# Editing a nanobody against an Aquificae glutaredoxin family protein

The target, a glutaredoxin family protein from Aquificae (possibly one domain of it): MKEVKVISAVNCANCEALFQLVKDAVKNFGLNAKVEKVVDFKEVAKCGVLTTPILVVDGKVKHAGKPLPTLDQLKELIEE

The starting nanobody: AVQLQASGGGFVQPGGSLRLSCAASGFTSSILIMGWFRQAPGKEREFVSAINVRGTRTYYADSVKGRFTISRDNSKNTVYLQMNSLRAEDTATYYCAAMVRVLDADGKDSQEYYWGQGTQVTVSS

The site on the target includes a stretch from S8 to C15, a helix bearing F41, K42, V44 and A45, a loop from V49 to P53, and K66. The binder meets it with its three variable loops, chiefly CDR3, and part of its framework. Numbering runs sequentially along each chain and follows no antibody scheme.

All structures and outcomes here are computed predictions, and none comes from an experiment. Each variant is built from and compared with the baseline, the best design so far.

## 1. Positions 101 and 111

What is the expected affinity change for R to Q at position 101 with Q to Y at position 111?

A large decrease. In the baseline, binder R101 has no lasting contact, while Q111 hydrogen-bonds to target T52 and the backbone of A9 and V10. The variant cannot be placed reliably on the target. Losing the glutamine's amide is the likelier cause, though the edits are not separated.

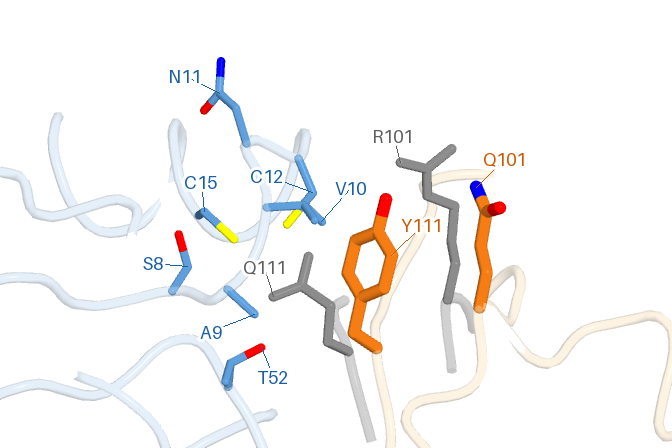
Q to Y at position 111 and R to Q at position 101 are shown with target A9, V10 and T52, with old side chains gray, new ones orange and target residues blue. Throughout, dashed lines are the polar contacts of just the one model drawn; only those that persist from model to model count as bonds in the text.

## 2. Positions 101, 109, 112 and 113

True or false: R to L at position 101, D to V at 109, E to L at 112 and Y to M at 113 would together favor binding.

False; they are predicted to disfavor it. Binder D109 originally hydrogen-bonds to target A13 and N14, E112 rests against target T51, and Y113 against target F41 and L50. The new binding arrangement is uncertain, and no single edit can be blamed.

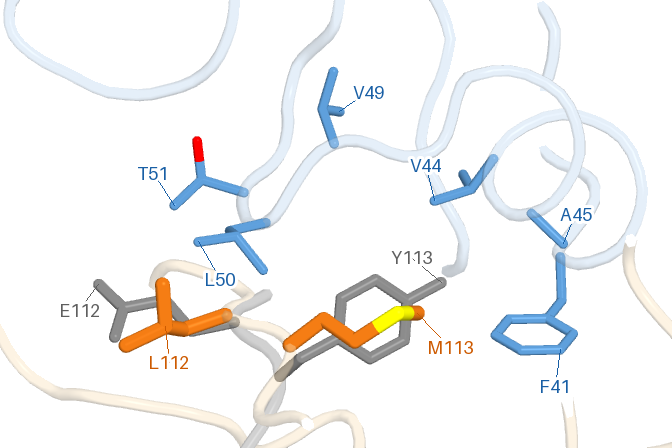
Y to M at position 113 and E to L at position 112 appear with target F41, L50 and T51.

## 3. Position 113

What happens to binding with Y to R at position 113?

It likely stays put, and the edit is not kept. The tyrosine's contact with target F41 and backbone bond to L50 disappear. Arginine lies along target V49 and L50 and hydrogen-bonds to the V49 backbone, which may compensate.

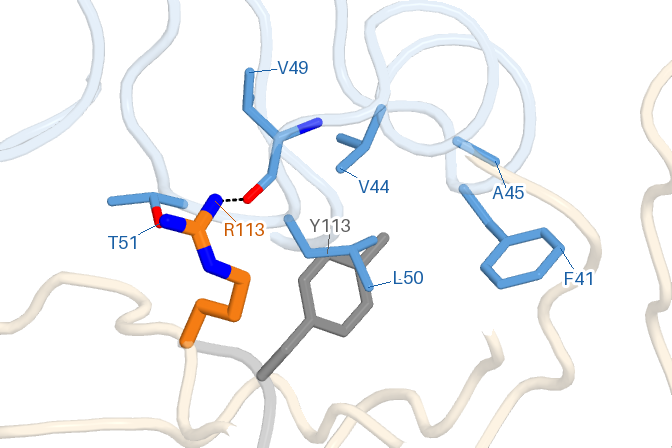
Y to R at position 113 is drawn with target F41, V49 and L50.

## 4. Position 112

Does E to Q at position 112 weaken or strengthen binding?

Neither; predicted binding is about steady, and the baseline stands. Both side chains rest against target T51, suggesting that the negative charge matters little in this setting.

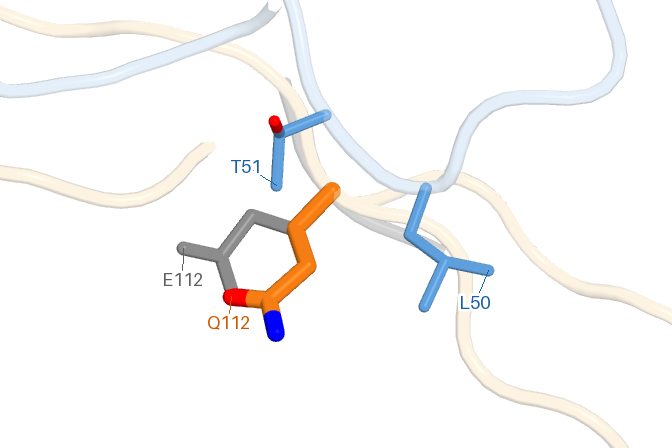
E to Q at position 112 is shown beside target L50 and T51.

## 5. Position 113

What affinity change is expected from Y to I at position 113?

An increase, and this variant becomes the baseline. Isoleucine keeps the backbone hydrogen bond to target L50 but gives up the ring's packing against F41 and L50. In the binder's framework, F37 now reaches target F41 and A45, and K65 no longer sits near the like-charged target K42. Repacking and reduced repulsion may help, but other contacts are lost, including binder Y59 with target F41, so the explanation is incomplete.

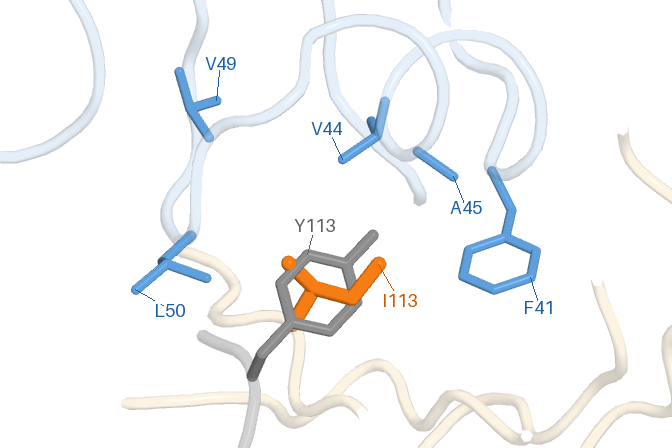
Y to I at position 113 appears with target F41, A45 and L50.

## 6. Positions 99, 109, 110 and 113

True or false: M to G at position 99, D to Y at 109, S to V at 110 and I to R at 113 would together favor binding.

False; predicted binding falls sharply, and no dependable complex emerges. Glycine cannot reproduce binder M99's packing against target A9, F41 and V44, and tyrosine may fit poorly where D109 meets target C12 to N14. The edits at 110 and 113 could also contribute.

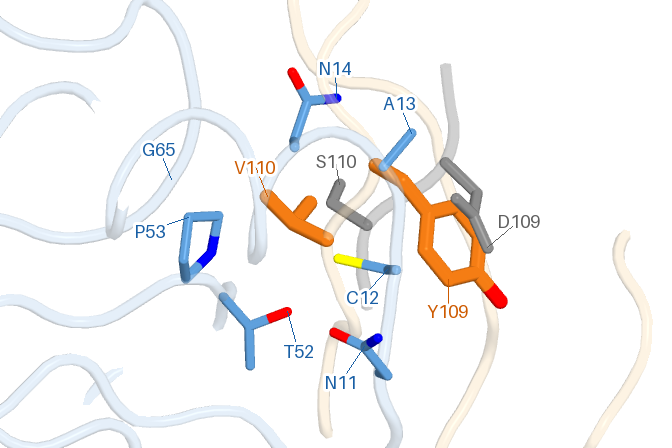
D to Y at position 109 and S to V at position 110 are laid onto the baseline's pose, near target C12, A13 and N14.

## 7. Positions 111 and 112

What happens to binding with Q to F at position 111 and E to Q at position 112?

It likely drops a long way, and the binder's placement becomes unclear. Because the edit at 112 is neutral in variant 4, suspicion falls on phenylalanine, whose ring cannot supply glutamine's side-chain hydrogen bonds to target A9, V10 and T52.

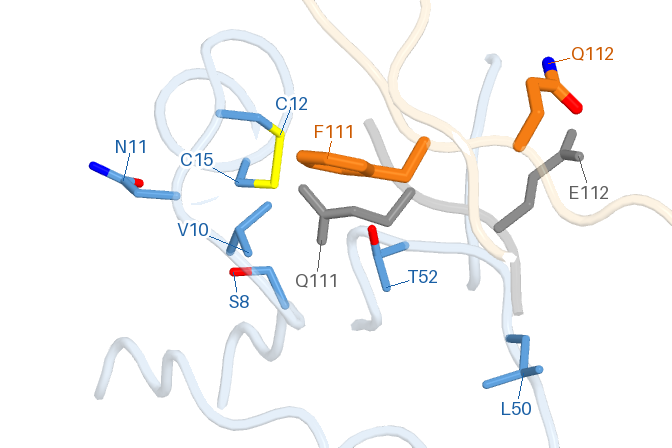
Q to F at position 111 and E to Q at position 112 are drawn with target V10, L50 and T52.

## 8. Position 109

Does D to F at position 109 weaken or strengthen binding?

It greatly weakens predicted binding, leaving no trustworthy model of the complex. Binder D109 sits against target C12 and hydrogen-bonds to A13 and N14 at the start of a helix. Exposed backbone NH groups at such sites suit a small, negative acceptor, a role a bulky nonpolar ring presumably cannot fill.

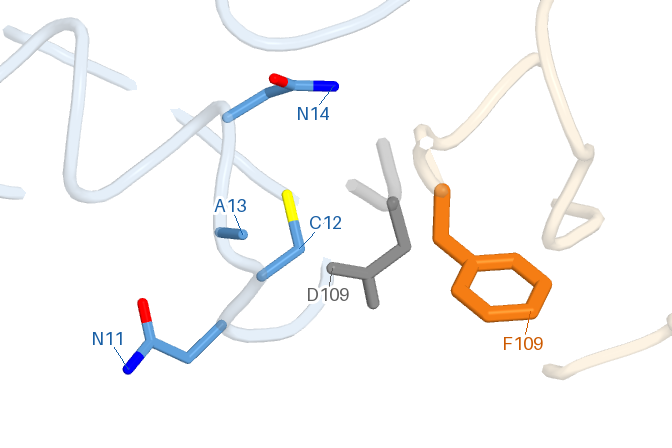
D to F at position 109 is shown with target N11 through N14.

## 9. Position 111

What is the expected affinity change for Q to R at position 111?

A large decrease, with no well-defined binding mode. Glutamine both donates and accepts hydrogen bonds, whereas arginine's side chain is longer, charged and only a donor. The space between target A9, V10 and T52 seems to need a particular fit as well as polarity.

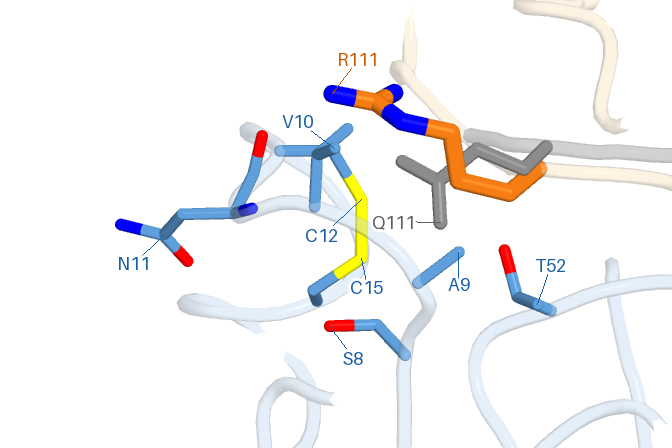
Q to R at position 111 is overlaid on the baseline's pose, among target A9, V10 and T52.

## 10. Positions 32, 97, 110 and 112

True or false: L to M at position 32, A to W at 97, S to I at 110 and E to R at 112 would together favor binding.

False; they strongly disfavor modelled binding. Binder M32, W97 and I110 turn glancing contacts into packing against target V10, F41 and N14, respectively. However, binder R112 only grazes target T51, F37 leaves target F41, and D109 loses its bond to the target's A13 backbone. The added bulk may displace more useful interactions.

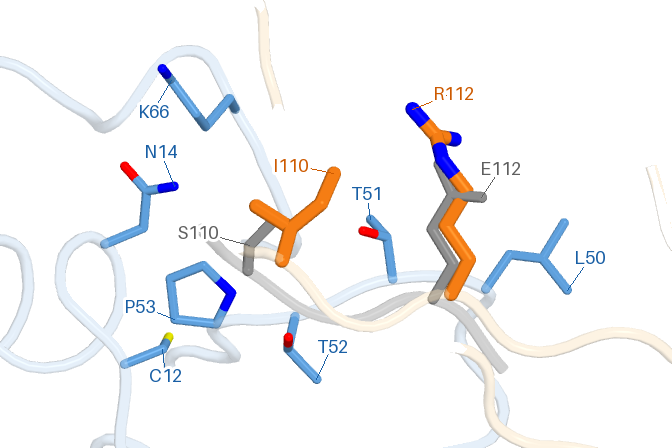
S to I at position 110 and E to R at position 112 appear with target N14, L50 and T51.

## 11. Positions 108 and 113

What happens to binding with K to L at position 108 and I to F at position 113?

It likely goes down. Binder L108 preserves lysine's contacts with target A13 and N14, and F113 adds packing against target F41, V44 and L50, while binder W115 loses target A45. These contacts do not readily explain the decline.

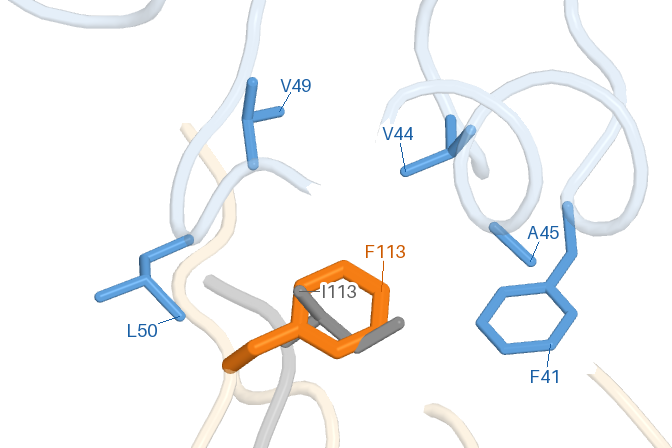
I to F at position 113 is drawn with target F41, V44 and L50.

## 12. Positions 109 and 110

Does D to I at position 109, with S to Q at position 110, weaken or strengthen binding?

It is predicted to weaken binding severely, and the docking is unresolved. Isoleucine cannot accept aspartate's hydrogen bond from the target's A13 backbone, consistent with variant 8. Binder S110 only brushes the target, and the effect of enlarging it is not isolated.

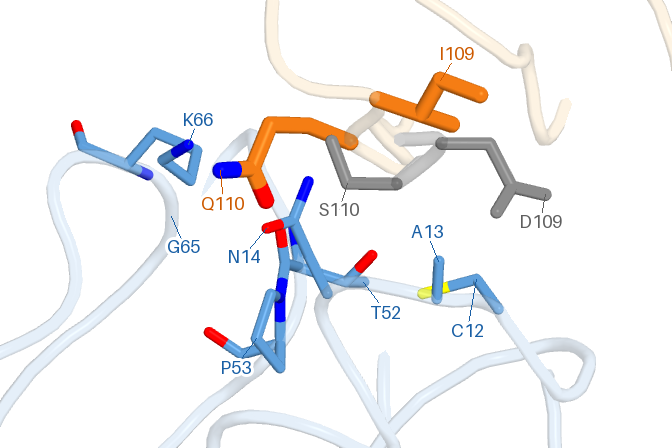
D to I at position 109 and S to Q at position 110 are laid onto the baseline's pose, near target A13, N14 and P53.

## 13. Positions 111 and 112

What affinity change is expected from Q to V at position 111 with E to F at position 112?

A decrease. Binder V111 keeps its backbone bonds to target T52 and touches A9, but glutamine's side-chain hydrogen bonds are gone. Binder F112 still meets target T51, while M99 loses target A9 and V44. The missing amide is a plausible cause.

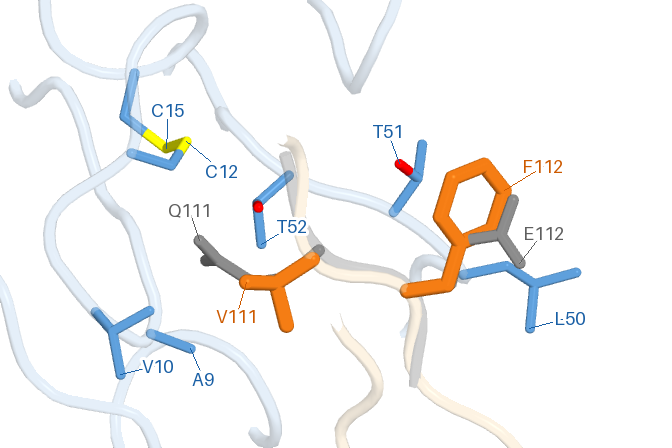
Q to V at position 111 and E to F at position 112 are shown with target A9, T51 and T52.

## 14. Position 109

True or false: relative to the baseline, D to Y at position 109 would favor binding.

False; computed binding is far weaker, and the binder finds no convincing position. Tyrosine fares like phenylalanine, so a hydroxyl on a long ring apparently cannot replace a compact carboxylate beside target A13 and N14.

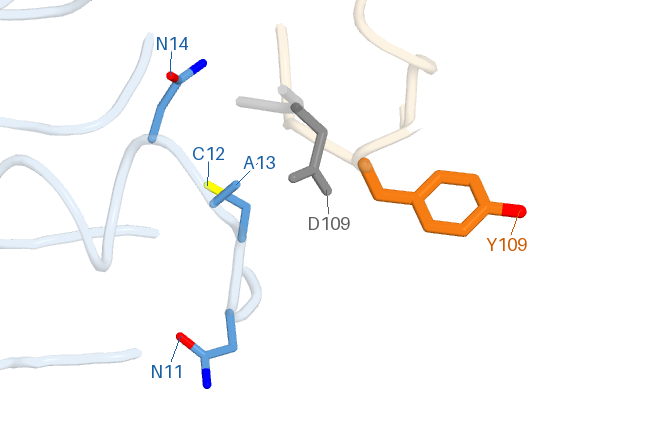
D to Y at position 109 appears with target C12, A13 and N14.

## 15. Positions 99, 105, 108 and 113

What happens to binding with M to L at position 99, A to S at 105, K to L at 108 and I to F at 113?

It likely stays about level, so the baseline is unchanged. Binder L99 keeps target F41 but gives up A9 and V44, while F113 covers target F41, V44 and L50. Comparison with variant 11 suggests that the edits at 99 and 105 offset the other pair. L99 is the likelier contributor, since S105 makes no persistent contact.

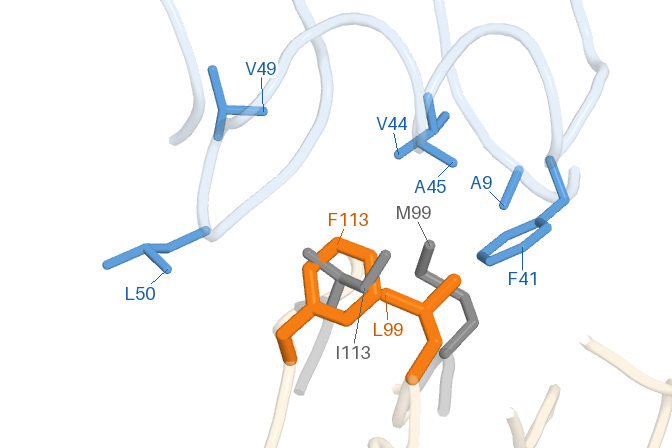
I to F at position 113 and M to L at position 99 are drawn with target A9, F41, V44 and L50.

## 16. Positions 33, 99, 108 and 113

Do I to Y at position 33, M to L at 99, K to L at 108 and I to F at 113 weaken or strengthen binding?

They strengthen predicted binding, and all four enter the baseline. Binder L99, L108 and F113 make the same contacts as in variant 15, which differs only in having I33 and S105. That points toward Y33 in CDR1, at least in this combination. Like isoleucine it contacts target F41, but its ring may offer a broader, aromatic surface.

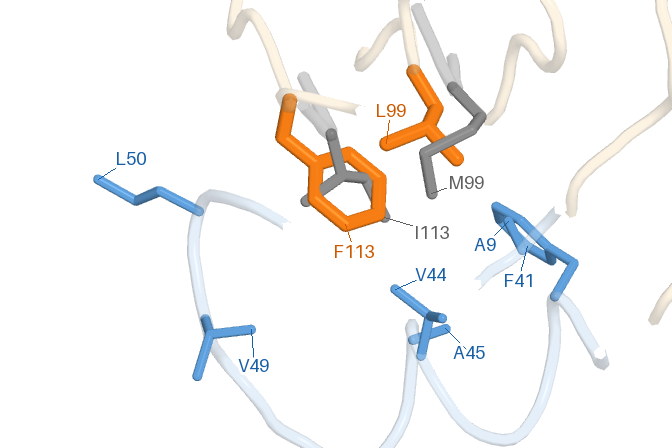
I to F at position 113 and M to L at position 99 are shown around target F41, V44 and L50.

## 17. Positions 55 and 112

What is the expected affinity change for G to D at position 55 with E to Q at position 112?

An increase, and both edits are kept. Binder E112 only skims target L50 and T51 in this baseline, whereas Q112 hydrogen-bonds to the L50 backbone. That bond, absent in variant 4, may explain the gain. Binder position 55 has no stable contact before or after, but an indirect contribution remains possible.

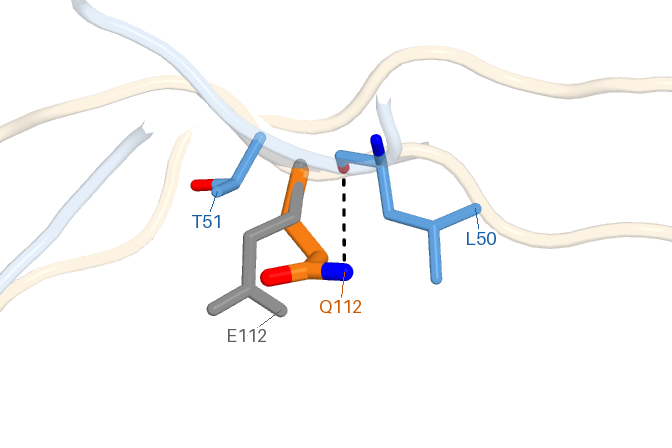
E to Q at position 112 appears beside target L50 and T51.

## What this target wants from a binder

The best design overall is variant 17: AVQLQASGGGFVQPGGSLRLSCAASGFTSSILYMGWFRQAPGKEREFVSAINVRDTRTYYADSVKGRFTISRDNSKNTVYLQMNSLRAEDTATYYCAALVRVLDADGLDSQQFYWGQGTQVTVSS

It differs from the start by Y33, D55, L99, L108, Q112 and F113. Its predicted binding is far better, and its interface is modelled with confidence.

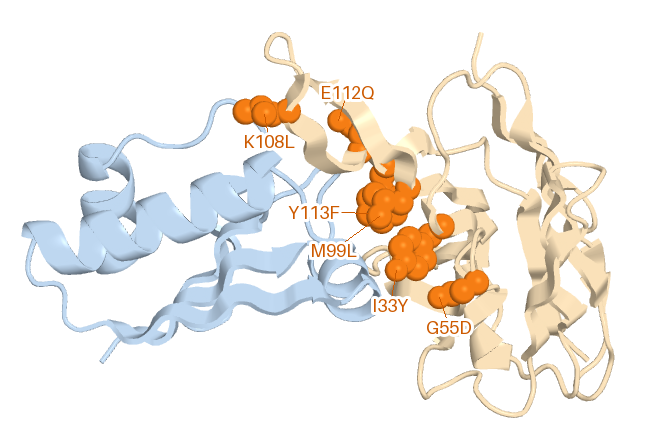
The whole final complex shows the target in pale blue and the binder in pale orange, with side chains that differ from the start as orange spheres.

The predictions favor keeping CDR3's polar anchors: a compact aspartate at 109 against target C12 to N14, and glutamine at 111 between target A9, V10 and T52. Binder 113 pairs its backbone with target L50, and glutamine at 112 can add a hydrogen bond there in the right setting.

Around target F41, they favor aromatic and nonpolar side chains, here binder Y33, F47, A50, Y59, L99 and F113. The choice at 113 appears to depend on its neighbors: isoleucine helps alone, while phenylalanine is part of a gain only alongside Y33, L99 and L108.

The predictions argue against hydrophobic or aromatic replacements at 109 and 111, arginine at 111, and enlarging several lightly touching residues at once. Extra packing alone is no guarantee of better predicted binding, particularly when the anchors' hydrogen bonds are lost.